# Mutating a minibinder against a ferritin-like protein

Our target is a ferritin-like domain-containing protein from Flavobacteriaceae.

Target sequence: METYSEKTGSKVNELLARTIDAKKGYEMAFENVKDVSLKSYFDKKVTEREMFADQLKAVIGSLGEDATETEGSMQGSAHRVWMDLKTTFSVDNNEAILEEAIRGEKKAVEDYKEVLNETYLSAQAKNIIESQLSMIQNSLATVKSLEDIN

Starting binder: DEVIEALRRLLDLLREYIEEFEEMARRDPDARRFLRQIRYIFRLVERLYRLERKMVAENGNVSEEEIEEFDEIMREAREAIREFEEILEEYDQ

Predicted complex (target, then binder):
């Protein structure tokens, strides 16, 4: 039978995997867009997601658990393969990149809400995860707005 | 040549992805389906790369047959990429 710390650590590790995938996705977006303002936005998101990962690792460590999801997911890797293929063989990369960012951020919102609703968290861990969710929701709104003007 | 550089960059990326999916396939049989498709695409891109280098080396004496071969491989690559997307969509469901 899994202990509370093991169950909670597993759930936060799922968010860590999502965060690593998001960071890698934004790194690829940075490399593939030419627009200076989009590059700047994606670079800021890379930094933000690295900070999220550090915070989630600290939450996991405070439970006495190991951060095990530091390489991202198989599905995330497959999405990155697909994006590298599409951007190599396509002439309009900005729309594809922004659509992929929207897809990823929507999944992140779902995962964060699930953890918050179905996992008992310390007050500190809950505050961290709620803050990250709020920032992800803001990012989703921004990416949708950027897609509209591209 | 910009096409040669793009294809070279993609081959380097695909080699890294192949290694990554080979490791994942030891733990996750679903990764093997992606790995097979990535390897297939790698072979098509490799053929495009070799042919483009040959055509550039011919310095304007490119035959119609070479152009047709390149276009055919390109069509196959685009279809293989679409098949990759279909596999990915199945897993996203």
């Amino acid at each position: 039978m899994e202990t509370y710390s093991e169950k909670t650590g597993s759930k936060v590790n799922e968010l860590l995997a999502r965060t690593i995938d998001a960071k890698k996705g934004y790194e690829m977006a940075f490399e593939n867009v030419k627009d200076v303002s989009l590059k700047s936005y994606f670079d800021k998101k890379v930094t933000e997601r690295e900070m999220f990962a550090d915070q989630l690792k600290a939450v996991i460590g405070s439970l006495g658990e190991d951060a095990t999801e530091t390489e991202g997911s198989m599905q995330g890797s497959a999405h990155r393969v697909w994006m590298d293929l599409k951007t190599t063989f396509s002439v309009d990369n900005n729309e594809a990149i922004l659509e992929e960012a929207i897809r990823g951020e929507k999944k992140a919102v779902e995962d964060y809400k699930e953890v918050l609703n179905e996992t008992y968290l310390s007050a500190q861990a809950k505050n961290i995860i709620e803050s990250q969710l709020s920032m992800i929701q803001n990012s989703l709104a921004t990416v949708k707005s950027l897609e509209d003007i591209n | 040549d910009e096409v040669i550089e793009a294809l070279r960059r993609l081959l380097d990326l695909l080699r890294e992805y192949i290694e990554e999916f080979e490791e994942m396939a030891r733990r996750d049989p679903d990764a093997r389906r992606f790995l097979r498709q990535i390897r297939y695409i790698f072979r098509l891109v490799e053929r495009l790369y070799r042919l483009e280098r040959k055509m550039v080396a011919e310095n304007g004496n490119v035959s119609e047959e070479e152009i047709e071969e390149f276009d055919e491989i390109m069509r196959e690559a685009r279809e293989a990429i679409r098949e990759f997307e279909e596999i990915l969509e199945e897993y996203d469901q």

Every structure and binding effect we will see is computed, not measured.

## Met24→Arg and Phe84→Tyr

The binder with Met24→Arg and Phe84→Tyr is a stronger predicted hit than the starting design. Like the methionine, Arg24 lies against target Met74, but it also hydrogen-bonds to target Ser77 and the Gly72 backbone. On the binder's third helix, Tyr84 stays against target Val81 and Trp82, reaches Leu85, and hydrogen-bonds to the Ala78 backbone.

Both mutations add polar bonds while preserving nonpolar contact, so either may be helping. We carry both forward as the baseline.

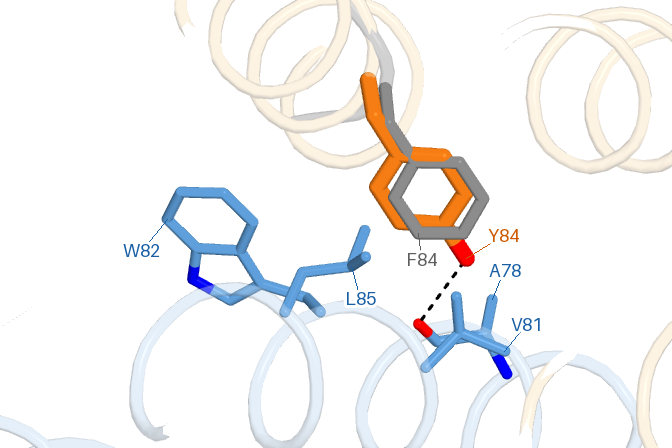
Binder Phe84→Tyr beside target Ala78, Val81, Trp82 and Leu85, with the old side chain gray, the new one orange and the target's residues blue. The close-ups each come from a single predicted structure, whose polar contacts are dashed; the description keeps to bonds found in a majority of the models.

## Tyr17→Gly, Phe21→Trp and Tyr84→Met

With Tyr17→Gly, Phe21→Trp and Tyr84→Met, the binder is predicted to bind far less tightly. No reliable complex emerges, so we can only reason from the baseline, where all three original rings touch target Val81. Removing two and enlarging the other plausibly disrupts that shared surface.

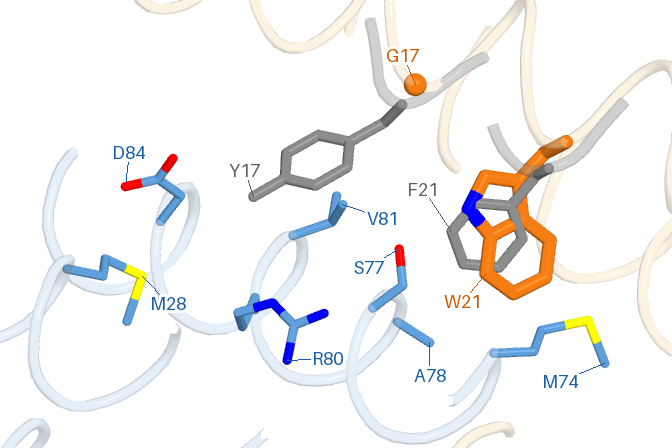
Binder Phe21→Trp and Tyr17→Gly with target Met74, Ser77, Ala78, Arg80, Val81 and Asp84.

## Leu10→Ile, Tyr17→Lys and Ala31→Gly

Now we change the binder by Leu10→Ile, Tyr17→Lys and Ala31→Gly. What follows for predicted binding is severe impairment. Ile10 retains the leucine's contacts with target Leu85, Thr88 and Phe89, while Gly31 only grazes target Met74. Lys17 gives up the tyrosine's hydrogen bond to target Asp84 and brings a positive charge near target Arg80. Repulsion is a reasonable suspect, though this mutant doesn't isolate it.

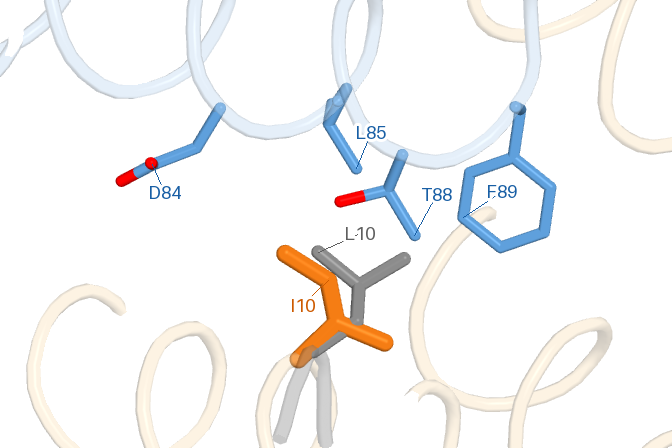
Binder Leu10→Ile with target Asp84, Leu85, Thr88 and Phe89.

## Ala31→Ile and Leu88→Phe

In predicted binding, the Ala31→Ile, Leu88→Phe mutant badly underperforms the baseline. Ile31 still meets target Met74, but binder Phe34 and Tyr91 no longer do. Phe88 keeps target Ala78 and His79 and loses Trp82. Perhaps the larger side chains displace their neighbors instead of filling empty space.

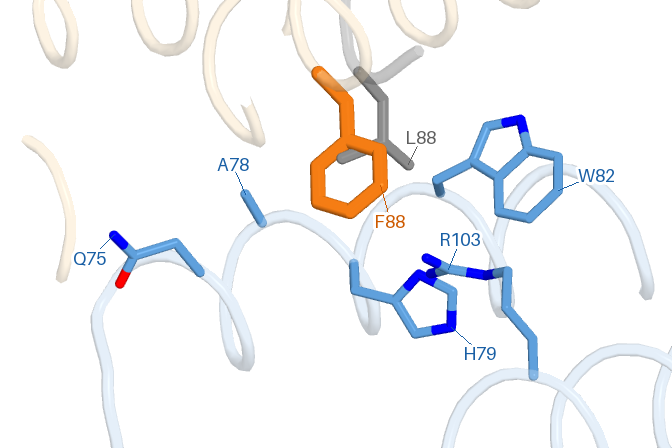
Binder Leu88→Phe with target Gln75, Ala78, His79 and Trp82.

## Phe21→Tyr and Glu85→Gln

The binder with Phe21→Tyr and Glu85→Gln is a much weaker predicted hit, with no dependable bound arrangement. In the baseline, Glu85 rests on target Trp82, and Phe21 sits among target Met74, Ser77, Ala78 and Val81. That mostly nonpolar site may have no room for an added hydroxyl, but we cannot exclude an effect of the lost charge.

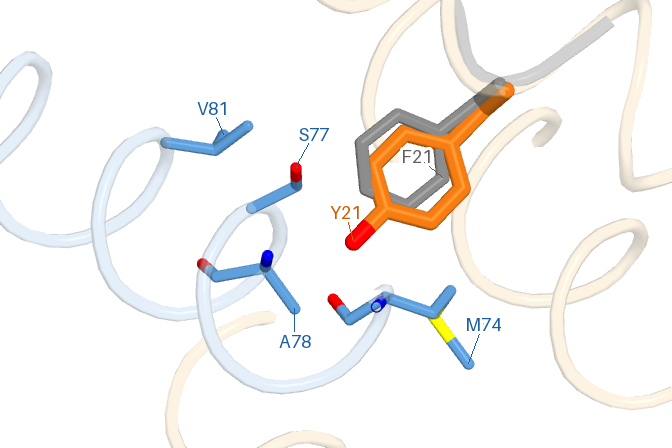
Binder Phe21→Tyr, laid onto the baseline's pose, with target Met74, Ser77, Ala78 and Val81.

## Tyr17→Trp and Asp92→Ser

With Tyr17→Trp and Asp92→Ser, the modelled binder appears to hold the target less tightly. Trp17 preserves the hydrogen bond to target Asp84 and the contacts with Arg80 and Val81. Near the binder's C-terminus, Ser92 still bonds to target Gln75 but loses His79 altogether. The aspartate's carboxylate may be better suited to bridging those polar side chains.

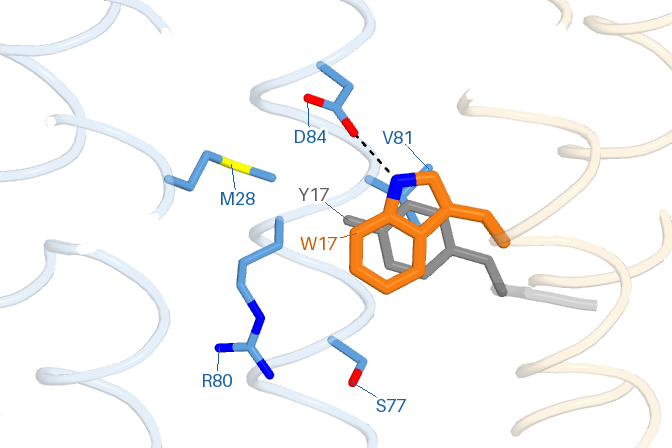
Binder Tyr17→Trp with target Ser77, Arg80, Val81 and Asp84.

## Arg24→Tyr and Leu88→Trp

We introduce Arg24→Tyr and Leu88→Trp, and the predicted result is a large impairment. Tyr24 keeps target Met74 and Ser77 but drops the bond to the Gly72 backbone. Trp88, like phenylalanine before it, loses target Trp82, and binder Asp92 comes away from target His79. Leucine seems to fit here better than a ring does.

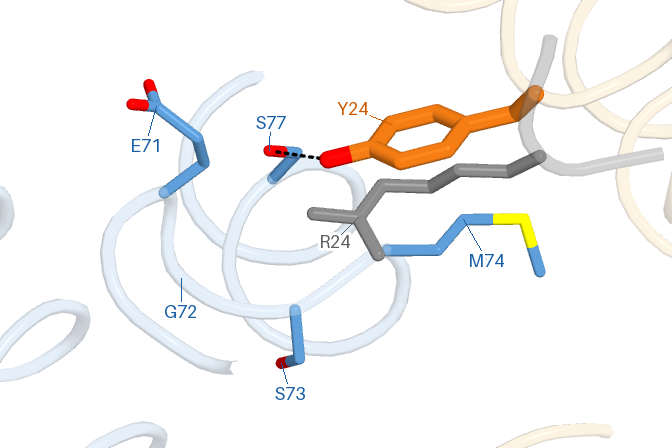
Binder Arg24→Tyr with target Glu71, Gly72, Ser73, Met74 and Ser77.

## Leu13→Trp and Asp28→Ala

The Leu13→Trp, Asp28→Ala mutant's computed binding falls short of the baseline. Trp13 lies against target Asp84, as leucine did, and binder loop position 28 only brushes target Met74 either way. Elsewhere, binder Phe21 loses target Val81 and binder Arg78 its packing on target Phe89. The contacts at the mutated sites don't explain the decline.

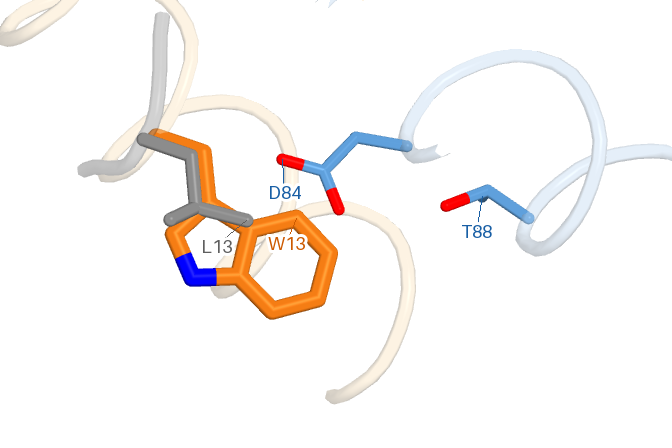
Binder Leu13→Trp with target Asp84 and Thr88.

## Tyr84→Val and Glu85→Tyr

The binder with Tyr84→Val and Glu85→Tyr is a far weaker hit in the prediction. Val84 touches only target Trp82, giving up Val81, Leu85 and the Ala78 backbone bond. Tyr85 simply takes over the glutamate's contact with target Trp82. Moving the ring one position along apparently cannot replace what the short valine leaves uncovered.

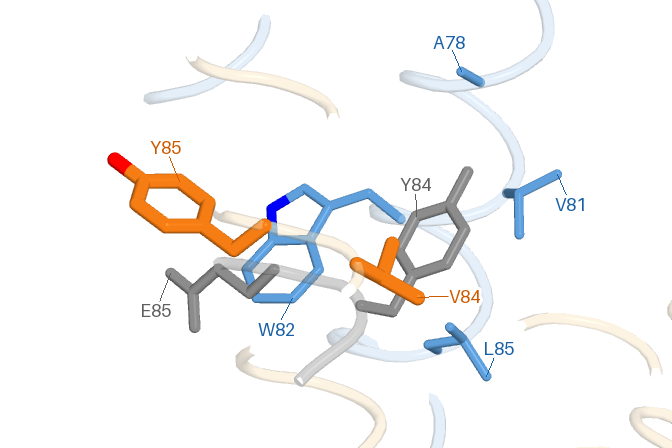
Binder Tyr84→Val and Glu85→Tyr with target Ala78, Val81, Trp82 and Leu85.

## Tyr17→Lys, Glu85→Pro and Leu88→Lys

With Tyr17→Lys, Glu85→Pro and Leu88→Lys, we expect much looser binding, and the binder finds no convincing placement. Proline could disturb its third helix, Lys88 puts charge where leucine met target Ala78, His79 and Trp82, and Lys17 may again repel target Arg80. Any of these could contribute.

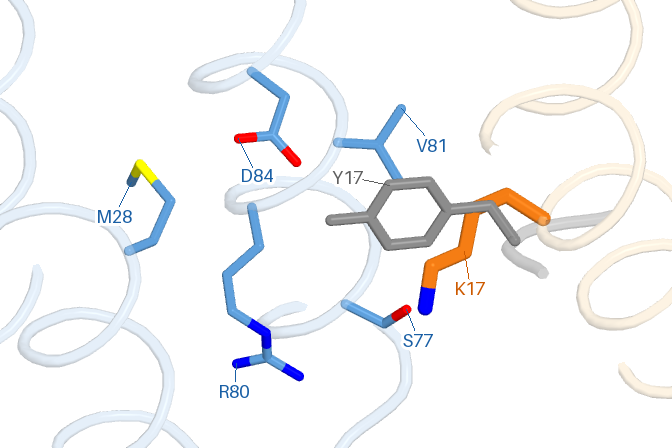
Binder Tyr17→Lys with target Ser77, Arg80, Val81 and Asp84.

## Tyr17→Lys, Arg24→Ile and Phe34→Tyr

The binder now receives Tyr17→Lys, Arg24→Ile and Phe34→Tyr. Predicted binding is heavily impaired. Lys17 sits near target Arg80 without bonding to Asp84. Ile24 retains target Met74, but its hydrocarbon side chain cannot bond to Gly72 or Ser77. Tyr34, on the second helix, keeps the phenylalanine's contacts with target Met74 and Ala78, so suspicion falls mainly on the other mutations.

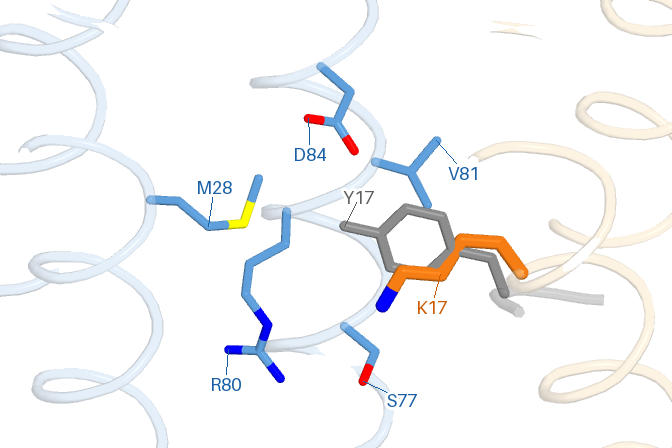
Binder Tyr17→Lys with target Ser77, Arg80, Val81 and Asp84.

## Ala31→Asn, Phe34→Tyr and Ile81→Met

The Ala31→Asn, Phe34→Tyr, Ile81→Met mutant underperforms the baseline in modelled binding. Asn31 stays on target Met74, Tyr34 adds a hydrogen bond to target Gln75, and Met81 adds target Trp82 to Leu85 and Phe89. Meanwhile, binder Tyr17 loses target Arg80 and binder Tyr84 loses target Leu85. The cause is unclear, but notice that new contacts don't guarantee a better prediction.

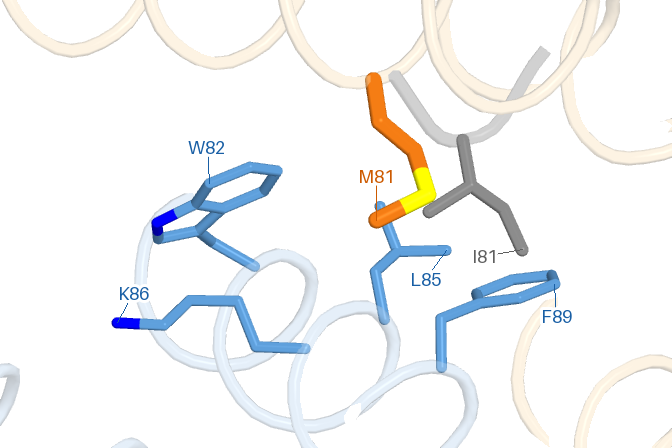
Binder Ile81→Met with target Trp82, Leu85, Lys86 and Phe89.

## Leu14→Tyr, Met74→Ala and Arg78→Ala

The binder with Leu14→Tyr, Met74→Ala and Arg78→Ala is a predicted hit comparable to the baseline. Where leucine only skimmed target Leu85, Tyr14 settles against it and Val81. Binder Arg9 gains a salt bridge to target Asp84 and a hydrogen bond to Thr88. Both alanines, however, abandon target Phe89. Gains and losses may cancel, and we keep the baseline.

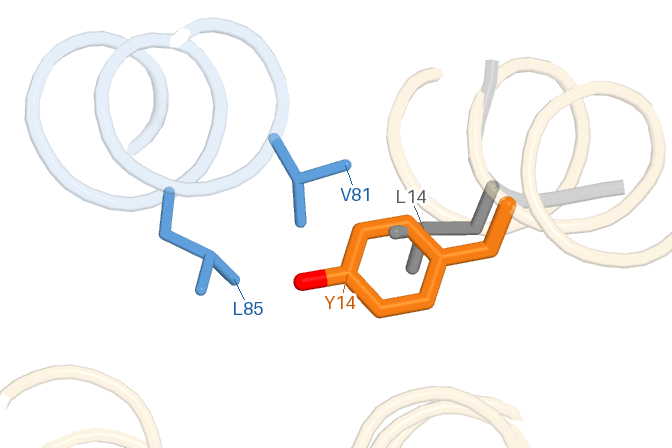
Binder Leu14→Tyr with target Val81 and Leu85.

## Leu10→Met and Tyr84→Phe

With Leu10→Met and Tyr84→Phe, the binder is predicted to bind much less tightly. Met10 picks up target Asp84 but loses Phe89, as does binder Arg78. Restoring Phe84 removes the hydrogen bond to the target's Ala78 backbone and the contact with Leu85. That fits a useful role for the hydroxyl, although the losses at target Phe89 could matter too.

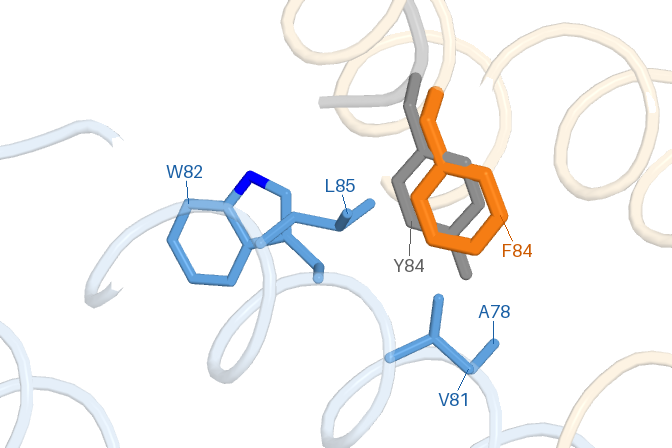
Binder Tyr84→Phe with target Ala78, Val81, Trp82 and Leu85.

## Leu51→Val, Asn59→Gly and Ala77→Leu

We change the binder by Leu51→Val, Asn59→Gly and Ala77→Leu, and what follows is a predicted enhancement. Binder positions 51 and 59 make no persistent target contact before or after. Leu77 reaches target Phe89, which the alanine did not, and binder Leu7 joins it as Arg78 lets go. Surrounding that ring with leucines plausibly helps, though the other mutations could act through the fold. We keep all three.

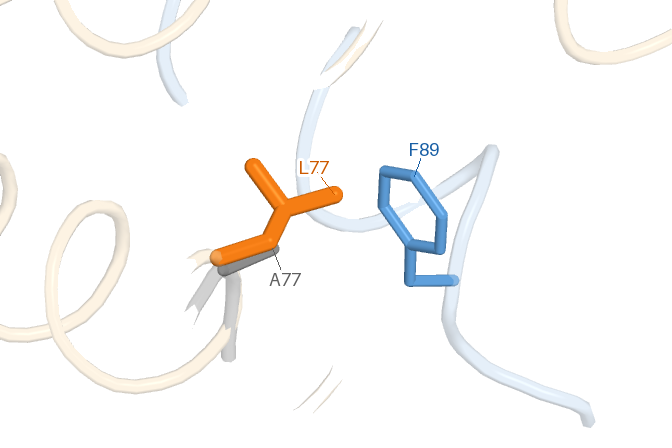
Binder Ala77→Leu with target Phe89.

## What this target wants

This last mutant is our best overall, with a confidently modelled interface and far better predicted binding than the start. It carries Met24→Arg, Leu51→Val, Asn59→Gly, Ala77→Leu and Phe84→Tyr.

Final binder: DEVIEALRRLLDLLREYIEEFEERARRDPDARRFLRQIRYIFRLVERLYRVERKMVAEGGNVSEEEIEEFDEIMRELREAIREYEEILEEYDQ

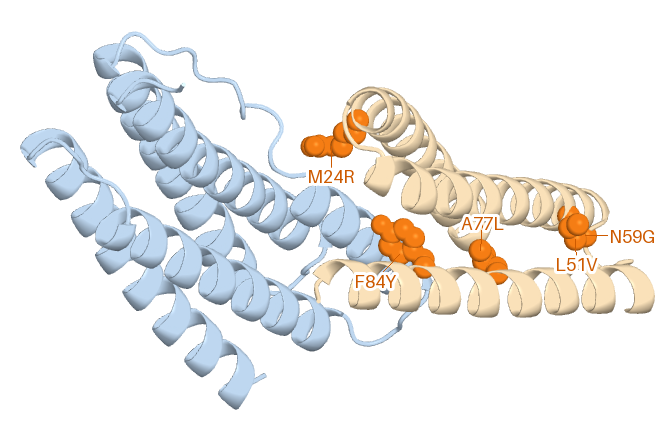
The final complex, with the target pale blue, the binder pale orange and the side chains that differ from the start as orange spheres.

The predictions favor close-fitting nonpolar cover along the target helix from Met74 to Phe89. Binder Phe21 and Phe34 cover target Met74 and Ala78, binder Leu88 meets target Trp82, and binder Leu7, Leu10, Leu77 and Ile81 gather around target Phe89.

They also favor side chains that both pack and hydrogen-bond: binder Tyr17 at target Asp84, binder Arg24 at target Ser77 and the Glu71 and Gly72 backbone, binder Tyr84 at the target's Ala78 backbone, and binder Asp92 at target Gln75 and His79.

Since no mutation appears alone, the warnings are inferences. On the binder, the predictions argue against lysine at 17, larger rings at 21, aromatics at 88, and replacements at 24 or 84 that give up their hydrogen bonds to the target's backbone.